# Fitting a minibinder to UDP-glucose 4-epimerase

The surface this minibinder covers on UDP-glucose 4-epimerase is made largely of loops, along with parts of helices and strands, and mixes hydrophobic side chains with polar and charged ones. All structures here are computer models, and all effects on binding are predictions scored from them, not measurements.

Target sequence: MEKVLVTGGAGYIGSHTVLELLEAGYSPVVIDNFHNAIRGEDSMPESLRRVQELTGRSVEFEEMDILDQAALQHLFKKHSFKAVIHFAGLKAVGESVQKPLDYYRVNLTGTIQLLEIMRAHGVKNLVFSSSATVYGNPQYLPLDEAHPTGGCTNPYGKSKFFIEEMIRDLCRADTAWNAVLLRYFNPIGAHASGRIGEDPQGIPNNLMPYVSQVAIGRREALNVFGDDYATEDGTGVRDYIHVVDLAKGHIAALKKLKEQCGCRTYNLGTGTGYSVLQMVQAMEKASGKKIPYKVVARREGDVAACYANPSLAHEELGWTAALGLDRMCEDLWRWQKQNPSGFGAQA

Starting binder, 91 residues: KEFFEDDYDIDLDLFSDDQLEAFLAFWEKYGDEIPSNLTQENDDDGNIYIYIYYDNYSEGYRTELVIDADADAMLYFFDEFGSAVFAISAN

Co-folded model of the target and the binder:
Amino acid sequence: MEKVLVTGGAGYIGSHTVLELLEAGYSPVVIDNFHNAIRGEDSMPESLRRVQELTGRSVEFEEMDILDQAALQHLFKKHSFKAVIHFAGLKAVGESVQKPLDYYRVNLTGTIQLLEIMRAHGVKNLVFSSSATVYGNPQYLPLDEAHPTGGCTNPYGKSKFFIEEMIRDLCRADTAWNAVLLRYFNPIGAHASGRIGEDPQGIPNNLMPYVSQVAIGRREALNVFGDDYATEDGTGVRDYIHVVDLAKGHIAALKKLKEQCGCRTYNLGTGTGYSVLQMVQAMEKASGKKIPYKVVARREGDVAACYANPSLAHEELGWTAALGLDRMCEDLWRWQKQNPSGFGAQA
Amino acid sequence: KEFFEDDYDIDLDLFSDDQLEAFLAFWEKYGDEIPSNLTQENDDDGNIYIYIYYDNYSEGYRTELVIDADADAMLYFFDEFGSAVFAISAN
């Protein structure tokens, strides 16, 4: 069984990816500092405890900060990794504006240290969790991988852009490296079991977790911006992708690395844009609940629409986002209904 | 008052009486869910902006409380492009 290091593997996307790794016959080793994860019993993240129950397989886990260089060196001496999937990092876009050095230290310095230790141990296969934010404001749609990058307006987006450039430069300087850079669009949903999902702490700051909390009765209502964007129904349009499809994209990326592919970059999105109102309506359908909203004036300068061209991932990875909007909402609702207070309130 | 200035870096002296009432109503409703990582900005039109930064477990988008000059309070939620996606009435 091939061992794969998964940094940040206890988080939302990470835990779904760990599940898919196990189902595909990989041996994941997870490090996480509980930045985006809830402690379960025996110091195991609750998400990963549930992955073990769902798969009947063990997940090897160590609590670790990627900035802890000595711990990373020890980990690499202990295991013979075939590849690394790198999720770990700070992800709060607004926080990055206030604390840019913290973001660069964790995201850039942490990644440099990881890459140096990988190189020292002959581990030169990497999957990196990038983001559509590297594109900045879309100059055209759908966004393909030829679209300019680097127009980022915040340190979070800039850190993703810089890491992409670092990895490209590394692969150019040393042709033994292979890296797949995955630019995520908006992940939603949950594993079909209802046992793992996104567990925001505090007020959910993403649309669909907030909408699902309205549906379960934890929140009252939401305001939707505009009926005057240049979109079909006047509200903003984004590419939402089922988290399971996103997780399977990482499995496809690992297979691509075995081709000794050099540095390759792929959008992971559906290629379909959905408006805020379409998302609310889909969640009403999935939950059977009314989700009250009001339309309010939009902000000047907001992006009206953003969605992927996923053709390159289809052509080169054999990957397709197979799960549609109804499944995204059905699986999200199943997660929310089974876990009204997420992982932490497991009464 | 010292609670907000010491623990949250919020200067209540910059609020009108109506704005303070709106902020306290917001806090009564949501304060248990607000992290300590806040900043405050006041503009020339009398609006108060409180930027709320989730630490350590969020998918990482900014949340912004705006209390306008008329003391209407709105909590805004932004995506990775900096565009507001939805909002909630905060008072």
């Amino acid at each position: 069984m091939e061992k794969v290091l998964v940094t940040g593997g206890a988080g939302y996307i990470g835990s779904h990816t760990v599940l898919e790794l196990l189902e595909a016959g990989y041996s994941p080793v997870v490090i996480d500092n509980f930045h985006n994860a809830i402690r379960g019993e025996d110091s195991m993240p609750e998400s990963l405890r549930r992955v073990q129950e769902l798969t009947g397989r063990s997940v090897e886990f160590e609590e670790m900060d990627i900035l802890d260089q000595a711990a990373l060196q020890h980990l690499f001496k202990k295991h013979s990794f075939k590849a690394v999937i790198h999720f770990a990092g700070l992800k709060a876009v607004g926080e990055s504006v206030q604390k840019p050095l913290d973001y660069y230290r964790v995201n850039l310095t942490g990644t440099i240290q990881l890459l140096e230790i990988m190189r020292a141990h002959g581990v030169k296969n990497l999957v990196f969790s990038s983001s559509a934010t590297v594109y900045g404001n879309p100059q055209y749609l759908p966004l393909d991988e030829a679209h300019p990058t680097g127009g980022c307006t915040n340190p979070y987006g800039k850190s993703k852009f810089f890491i992409e450039e670092m990895i490209r430069d590394l692969c150019r300087a040393d042709t033994a490296w292979n890296a797949v850079l995955l630019r995520y669009f908006n992940p939603i949903g949950a594993h079909a079991s209802g046992r793992i999902g996104e567990d925001p702490q505090g007020i959910p700051n993403n649309l669909m977790p907030y909408v699902s909390q309205v549906a379960i009765g934890r929140r009252e209502a939401l305001n939707v911006f505009g009926d005057d964007y240049a979109t079909e129904d006047g509200t903003g349009v984004r590419d939402y992708i089922h988290v399971v499809d996103l997780a399977k994209g990482h499995i496809a990326a690992l297979k691509k690395l075995k081709e000794q592919c050099g540095c390759r970059t792929y959008n992971l999105g559906t290629g379909t844009g959905y408006s805020v109102l379409q998302m609310v309506q889909a969640m009403e359908k999935a939950s059977g609940k009314k989700i009250p909203y009001k339309v309010v004036a939009r902000r000047e300068g907001d992006v009206a629409a953003c969605y992927a061209n996923p053709s390159l991932a289809h052509e080169e990875l054999g990957w397709t986002a197979a799960l549609g909007l109804d499944r995204m909402c059905e699986d999200l609702w199943r997660w929310q209904k089974q876990n009204p207070s997420g992982f932490g309130a497991q009464a | 008052k010292e609670f907000f200035e010491d623990d949250y870096d919020i200067d209540l002296d910059l609020f009108s009486d109506d704005q303070l009432e709106a902020f306290l109503a917001f806090w009564e409703k949501y304060g248990d869910e607000i992290p300590s990582n806040l900043t405050q900005e006041n503009d020339d039109d009398g609006n108060i902006y409180i930027y709320i930064y989730y630490d350590n477990y969020s998918e990482g988008y900014r949340t912004e409380l705006v209390i306008d000059a008329d003391a209407d309070a709105m909590l805004y939620f932004f995506d990775e492009f900096g565009s507001a996606v939805f909002a909630i009435s905060a008072n």

Each step mutates the template, meaning the best design so far. Residues belong to the binder unless marked as the target's.

## Step 1: Glu33Arg/Leu38Glu

Problem: Loop residue Glu33 lies against target Gly202 and Ile203 and forms a salt bridge with target Arg219. Strand residue Leu38 has no lasting contact. What does Glu33Arg/Leu38Glu do?

Solution: It is predicted to impair binding severely, so the template stays. No reliable bound structure emerges. Repulsion between the arginines is plausible, but Leu38Glu could also disturb the fold.

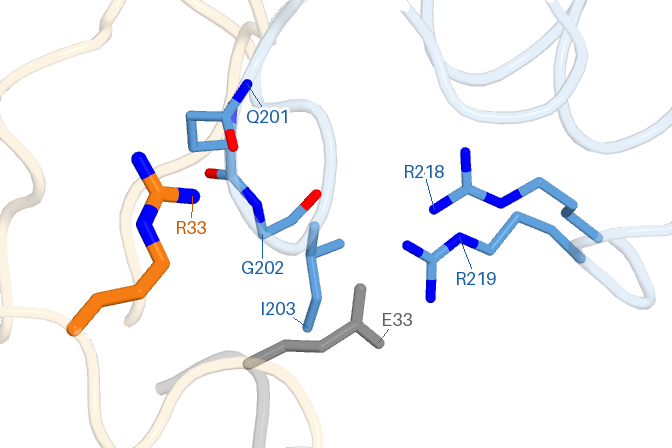
Glu33Arg overlaid on the template's pose, old side chain gray and new orange, with target Gly202, Ile203, Arg218 and Arg219 in blue. Throughout, dashed lines are the polar contacts of just the one model drawn; the description keeps to bonds found in a majority of the models.

## Step 2: Tyr57His/Phe77Asn/Phe86Met

Problem: Loop residue Tyr57 touches target Asn36. On the strands, Phe77 covers target Ile203 through Asn205, and Phe86 meets target Asn206, Leu207, Tyr210 and Leu222. How does Tyr57His/Phe77Asn/Phe86Met fare?

Solution: It underperforms in silico and is dropped. His57 retains its partner, but Asn77 reaches only target Asn205, and Met86 only target Leu207 and Tyr210. Losing the phenyl rings probably costs hydrophobic packing.

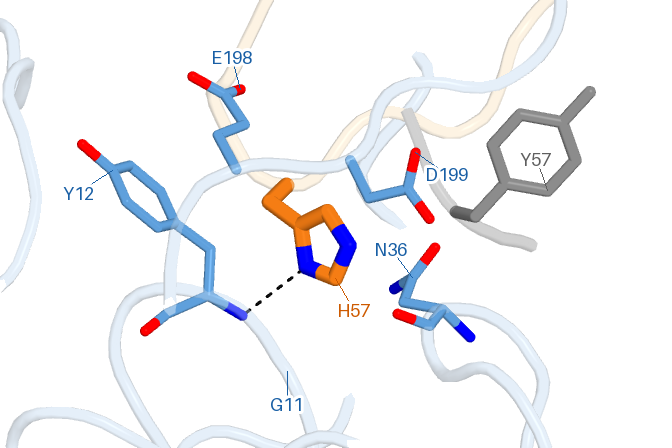
Tyr57His near target Tyr12, Asn36 and Glu198, with the old binder overlaid on the new pose.

## Step 3: Tyr57Gln/Ala87Ser

Problem: Tyr57 hydrogen-bonds through its backbone to target Asn36. Strand residue Ala87 pairs backbones with target Asn223 and touches target Phe225. What follows from Tyr57Gln/Ala87Ser?

Solution: The pair is expected to enhance affinity and enters the template. Gln57 hydrogen-bonds to the target backbone at Gln201, Ile203 and Asn205. Ser87 keeps alanine's contacts and adds a hydrogen bond to target Asn223. Either may help by satisfying polar groups on the target.

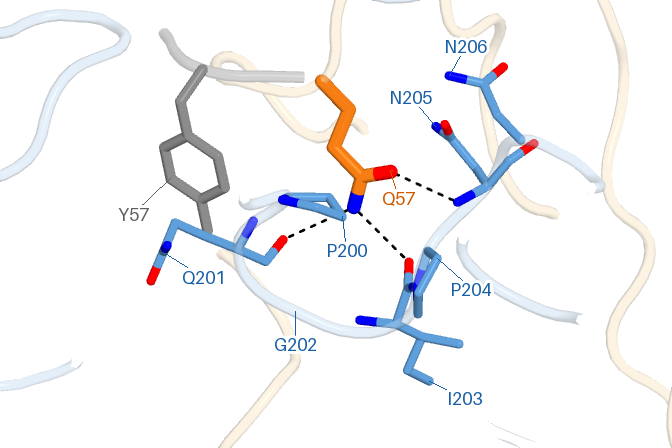
Tyr57Gln beside target Pro200 through Asn206, with the old binder overlaid on the new pose.

## Step 4: Glu33Met/Tyr54Gln/Glu59Arg

Problem: In the loops, Glu33 pairs with target Arg219, Tyr54 bonds to the backbone of target Ile203, and Glu59 hydrogen-bonds to target Lys91, Ser131 and Tyr156. What happens with Glu33Met/Tyr54Gln/Glu59Arg?

Solution: The variant is far inferior by the score and is discarded. Gln54 preserves tyrosine's bond, but Met33 offers only packing, and Arg59 merely grazes the target. Losing the Glu59 hydrogen bonds is a likely contributor.

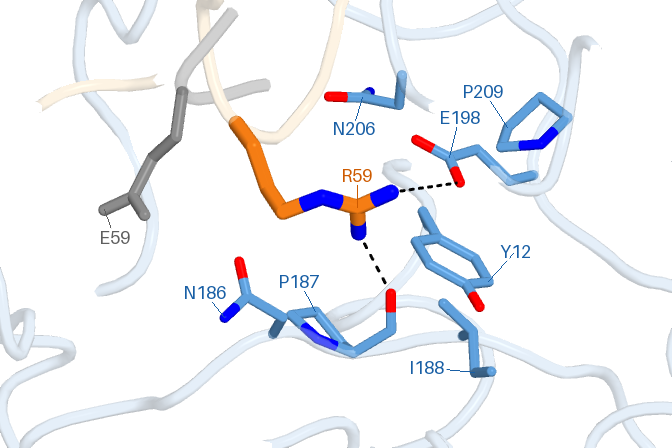
Glu59Arg with target Asn186, Pro187 and Asn206.

## Step 5: Tyr30Gln/Ser58Tyr/Tyr61Glu

Problem: Helix residue Tyr30 rests on target Ile203. In a loop, the Ser58 backbone bonds to target Asn206, and Tyr61 covers target Val93 and Gly94. Where does Tyr30Gln/Ser58Tyr/Tyr61Glu lead?

Solution: It is expected to reduce affinity sharply, and the template stands. Gln30 still touches target Ile203 and Tyr58 reaches target Ile13 and Pro187, but Glu61 makes little contact. Salt bridges from Lys29 and Glu33 vanish, suggesting that the redistributed bulk shifts the binder.

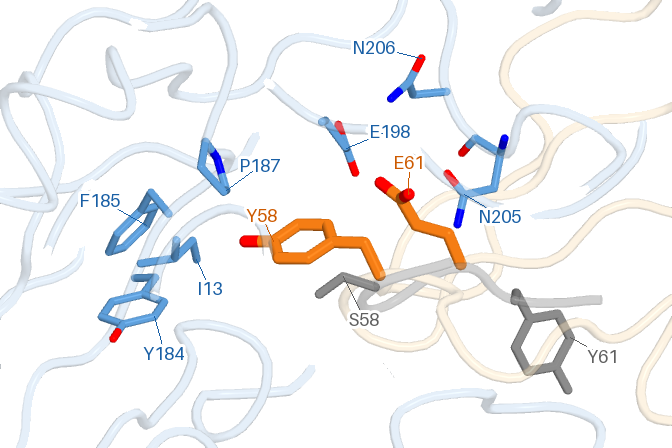
Ser58Tyr/Tyr61Glu with target Ile13, Pro187, Asn205 and Asn206.

## Step 6: Glu33Gln/Phe78Tyr

Problem: Glu33 pairs its charge with target Arg219, while strand residue Phe78 leans on target Arg299. What is the effect of Glu33Gln/Phe78Tyr?

Solution: Predicted binding is essentially unchanged, and the template is retained. Gln33 hydrogen-bonds to target Arg219, and Tyr78 to target Arg299. A neutral amide seems able to replace the charge at position 33, although Tyr78 could be masking a loss.

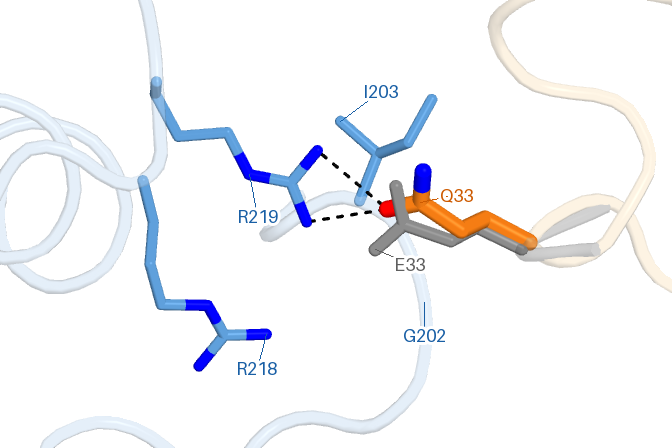
Glu33Gln with target Gly202, Ile203 and Arg219.

## Step 7: Glu33Leu/Asp79Met

Problem: Loop residues Glu33 and Asp79 form salt bridges with target Arg219 and Arg238, respectively. How does Glu33Leu/Asp79Met compare?

Solution: It underperforms badly in silico and is set aside. Its placement is too uncertain to read contacts from, but neither hydrophobic replacement can offer an arginine a complementary charge.

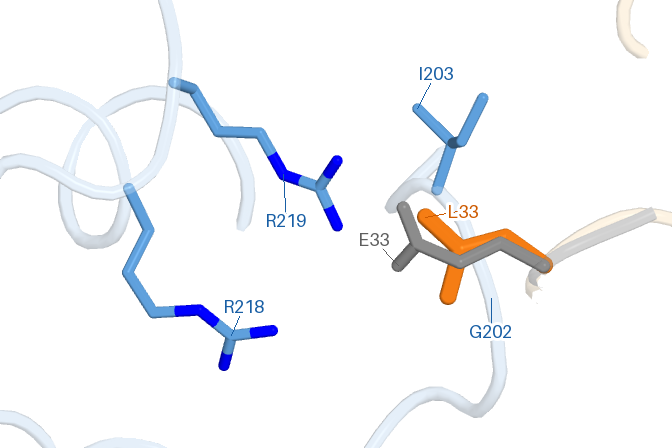
Glu33Leu overlaid on the template's pose, near target Ile203 and Arg219.

## Step 8: Glu33Ala/Glu59Arg/Phe86Arg

Problem: Glu33 contacts target Arg219, Glu59 bonds to target Tyr156, and Phe86 sits among target Leu207, Tyr210 and Leu222. What comes of Glu33Ala/Glu59Arg/Phe86Arg?

Solution: The combination is predicted to impair binding greatly and is not kept. Modelling gives no dependable complex. Placing a charge in a hydrophobic patch may compound the loss of the glutamates' polar contacts.

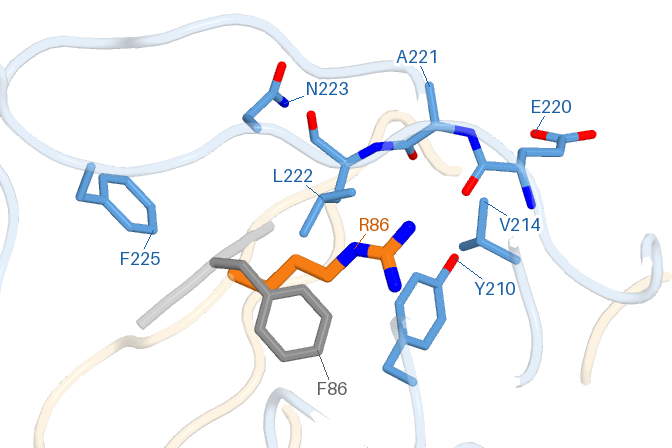
Phe86Arg overlaid on the template's pose, near target Tyr210, Leu222 and Phe225.

## Step 9: Ile34Val/Asp55Glu/Glu80Pro

Problem: Among the loops, Ile34 brushes target Ile203, Asp55 contacts target His35 near the like-charged target Glu95, and Glu80 touches target Thr133. What does Ile34Val/Asp55Glu/Glu80Pro bring?

Solution: This variant is superior by the score and becomes the template. Pro80 nestles against target Thr133 and Tyr156, and its backbone bonds to target Asn154. Val34 and Glu55 make little or no contact, while Asn56 now pairs backbones with target Gln201. A stiffer loop or eased repulsion could explain the gain.

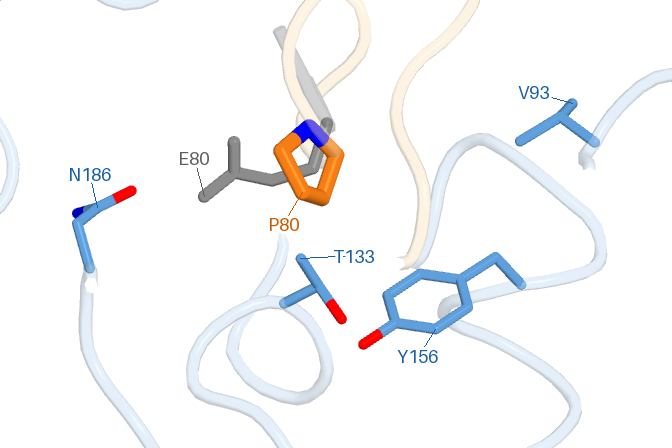
Glu80Pro with target Thr133 and Tyr156.

## Step 10: Glu33Asp/Gln57Tyr

Problem: Glu33 bridges to target Arg219, and Gln57 bonds to the target backbone at Gln201, Ile203 and Asn205. How does Glu33Asp/Gln57Tyr perform?

Solution: It is expected to reduce affinity, so neither mutation is kept. Asp33 maintains the salt bridge, whereas Tyr57 lies against the target loop without glutamine's hydrogen bonds. Together with step 3, this suggests that the amide matters.

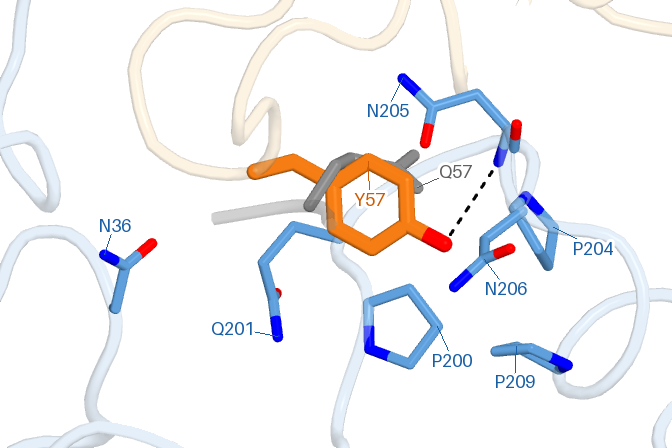
Gln57Tyr with target Pro200, Pro204 and Asn205.

## Step 11: Glu33Lys/Tyr54Thr/Ser83Arg

Problem: Glu33 faces target Arg219, and Tyr54 covers target Gln201 and Gly202. Loop residue Ser83 touches target Asp302 and bonds to the backbone of target Val303. What about Glu33Lys/Tyr54Thr/Ser83Arg?

Solution: Far inferior by the score, it leaves the template in place. Without a trustworthy bound structure, repulsion at Lys33 and crowding at Arg83 remain conjectures.

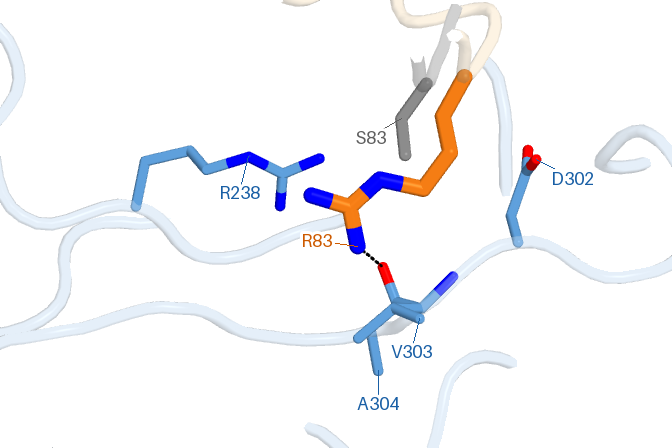
Ser83Arg with target Arg238, Asp302 and Val303.

## Step 12: Tyr30Asp/Glu59Asp

Problem: Tyr30 covers target Ile203. Glu59 now forms a salt bridge with target Lys160 and a hydrogen bond with target Tyr156. What results from Tyr30Asp/Glu59Asp?

Solution: The pair is predicted to impair binding strongly and is dropped. Asp30 scarcely reaches the target, and Glu33 loses its salt bridge. Asp59 still touches target Lys91 and Tyr156 but lacks glutamate's polar bonds, probably because it is too short.

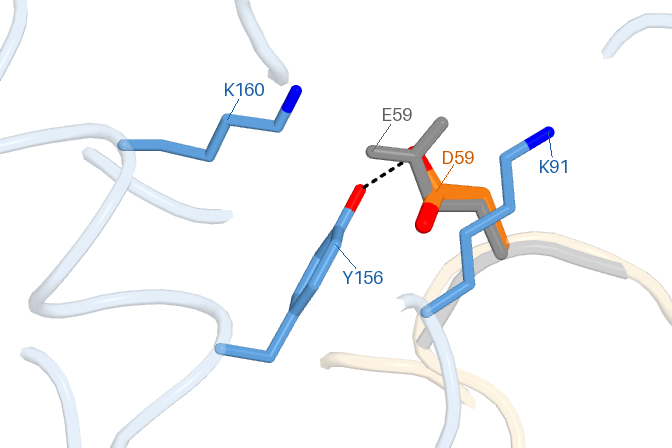
Glu59Asp with target Lys91, Tyr156 and Lys160.

## Step 13: Tyr61Met/Asp79Ala

Problem: Tyr61 now hydrogen-bonds to target Asn186 and Asn206, while Asp79 pairs with target Arg238. How does Tyr61Met/Asp79Ala turn out?

Solution: In silico it underperforms by a wide margin, and the template holds. Met61 keeps the packing without the hydrogen bonds, Ala79 loses contact, and neighboring Pro80 lets go of target Asn154 and Tyr156. Either missing polar group could be responsible.

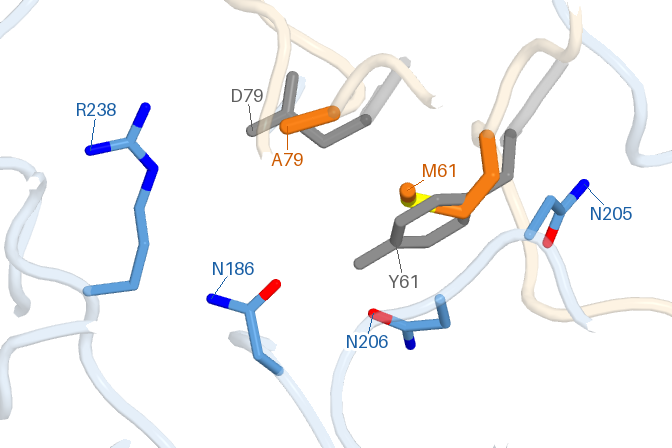
Tyr61Met/Asp79Ala with target Asn186, Asn205, Asn206 and Arg238.

## Step 14: Tyr53Asp/Leu75Tyr

Problem: Loop residue Tyr53 rests on a target helix at Gly94 and Gln98, and strand residue Leu75 skims target Ile203. What does Tyr53Asp/Leu75Tyr change?

Solution: It is expected to reduce affinity and is not adopted. Tyr75 settles against target Ile203, and Asp53 bonds to the backbone of target Glu95 but sits near its negative charge. Repulsion and lost aromatic packing may outweigh the new contacts.

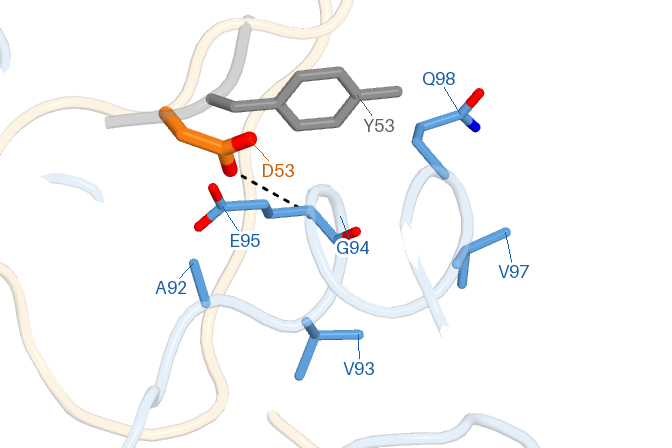
Tyr53Asp with target Gly94, Glu95 and Gln98.

## Step 15: Phe4Leu/Ser36Val/Arg62Ser

Problem: Helix residue Phe4 and loop residue Ser36 have no persistent target contacts, while strand residue Arg62 touches target Val93. How does Phe4Leu/Ser36Val/Arg62Ser fare?

Solution: It is comparable by the score, so the template remains. Leu4 and Val36 stay off the interface and Ser62 still meets target Val93, which likely explains the tolerance.

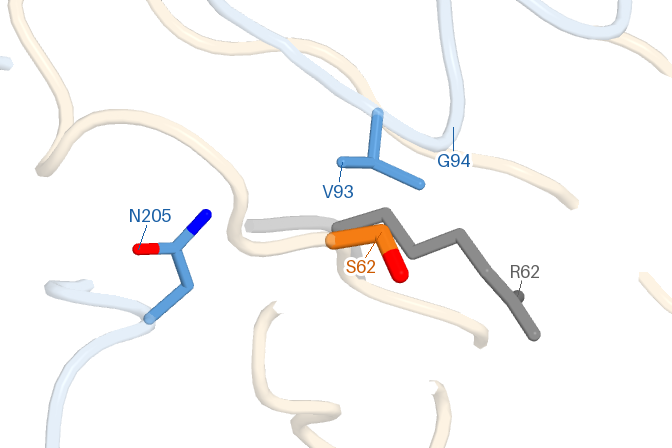
Arg62Ser with target Val93, Gly94 and Asn205.

## What this target wants

The best design combines steps 3 and 9, Ile34Val/Asp55Glu/Tyr57Gln/Glu80Pro/Ala87Ser. It far outperforms the start in silico, with a confidently modelled interface.

Final sequence: KEFFEDDYDIDLDLFSDDQLEAFLAFWEKYGDEVPSNLTQENDDDGNIYIYIYYENQSEGYRTELVIDADADAMLYFFDPFGSAVFSISAN

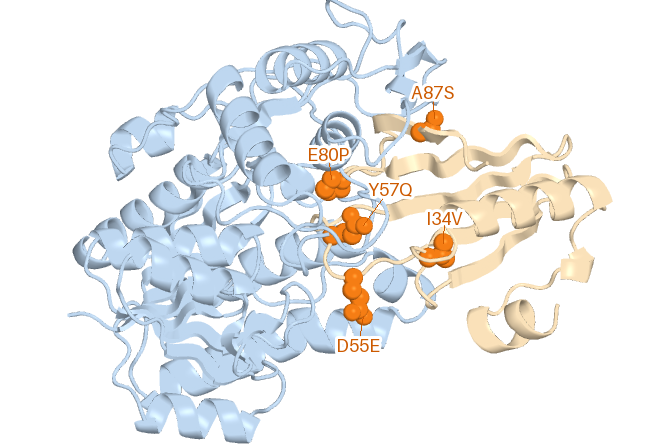
The final complex, target pale blue and binder pale orange, with mutated side chains as orange spheres.

The predictions favor polar groups with suitable reach: glutamine at 57 for the target backbone around Ile203, glutamate at 59 for target Tyr156 and Lys160, tyrosine at 61 for target Asn186 and Asn206, and aspartate at 79 for target Arg238. Position 33 appears to suit glutamate or glutamine opposite target Arg219.

They also favor aromatic packing, with Tyr30 and Phe77 on target Ile203, Tyr53 on target Gly94 and Gln98, and Phe86 among target Leu207, Tyr210 and Leu222. Pro80 and Ser87 add modelled contacts worth keeping.

Since the mutations all came in groups, each preference is an inference. On that footing, the predictions argue against positive charge at 33 or 59, negative charge beside target Glu95, nonpolar replacements for the salt-bridging acids, and trading the interface's aromatic rings for small or charged side chains.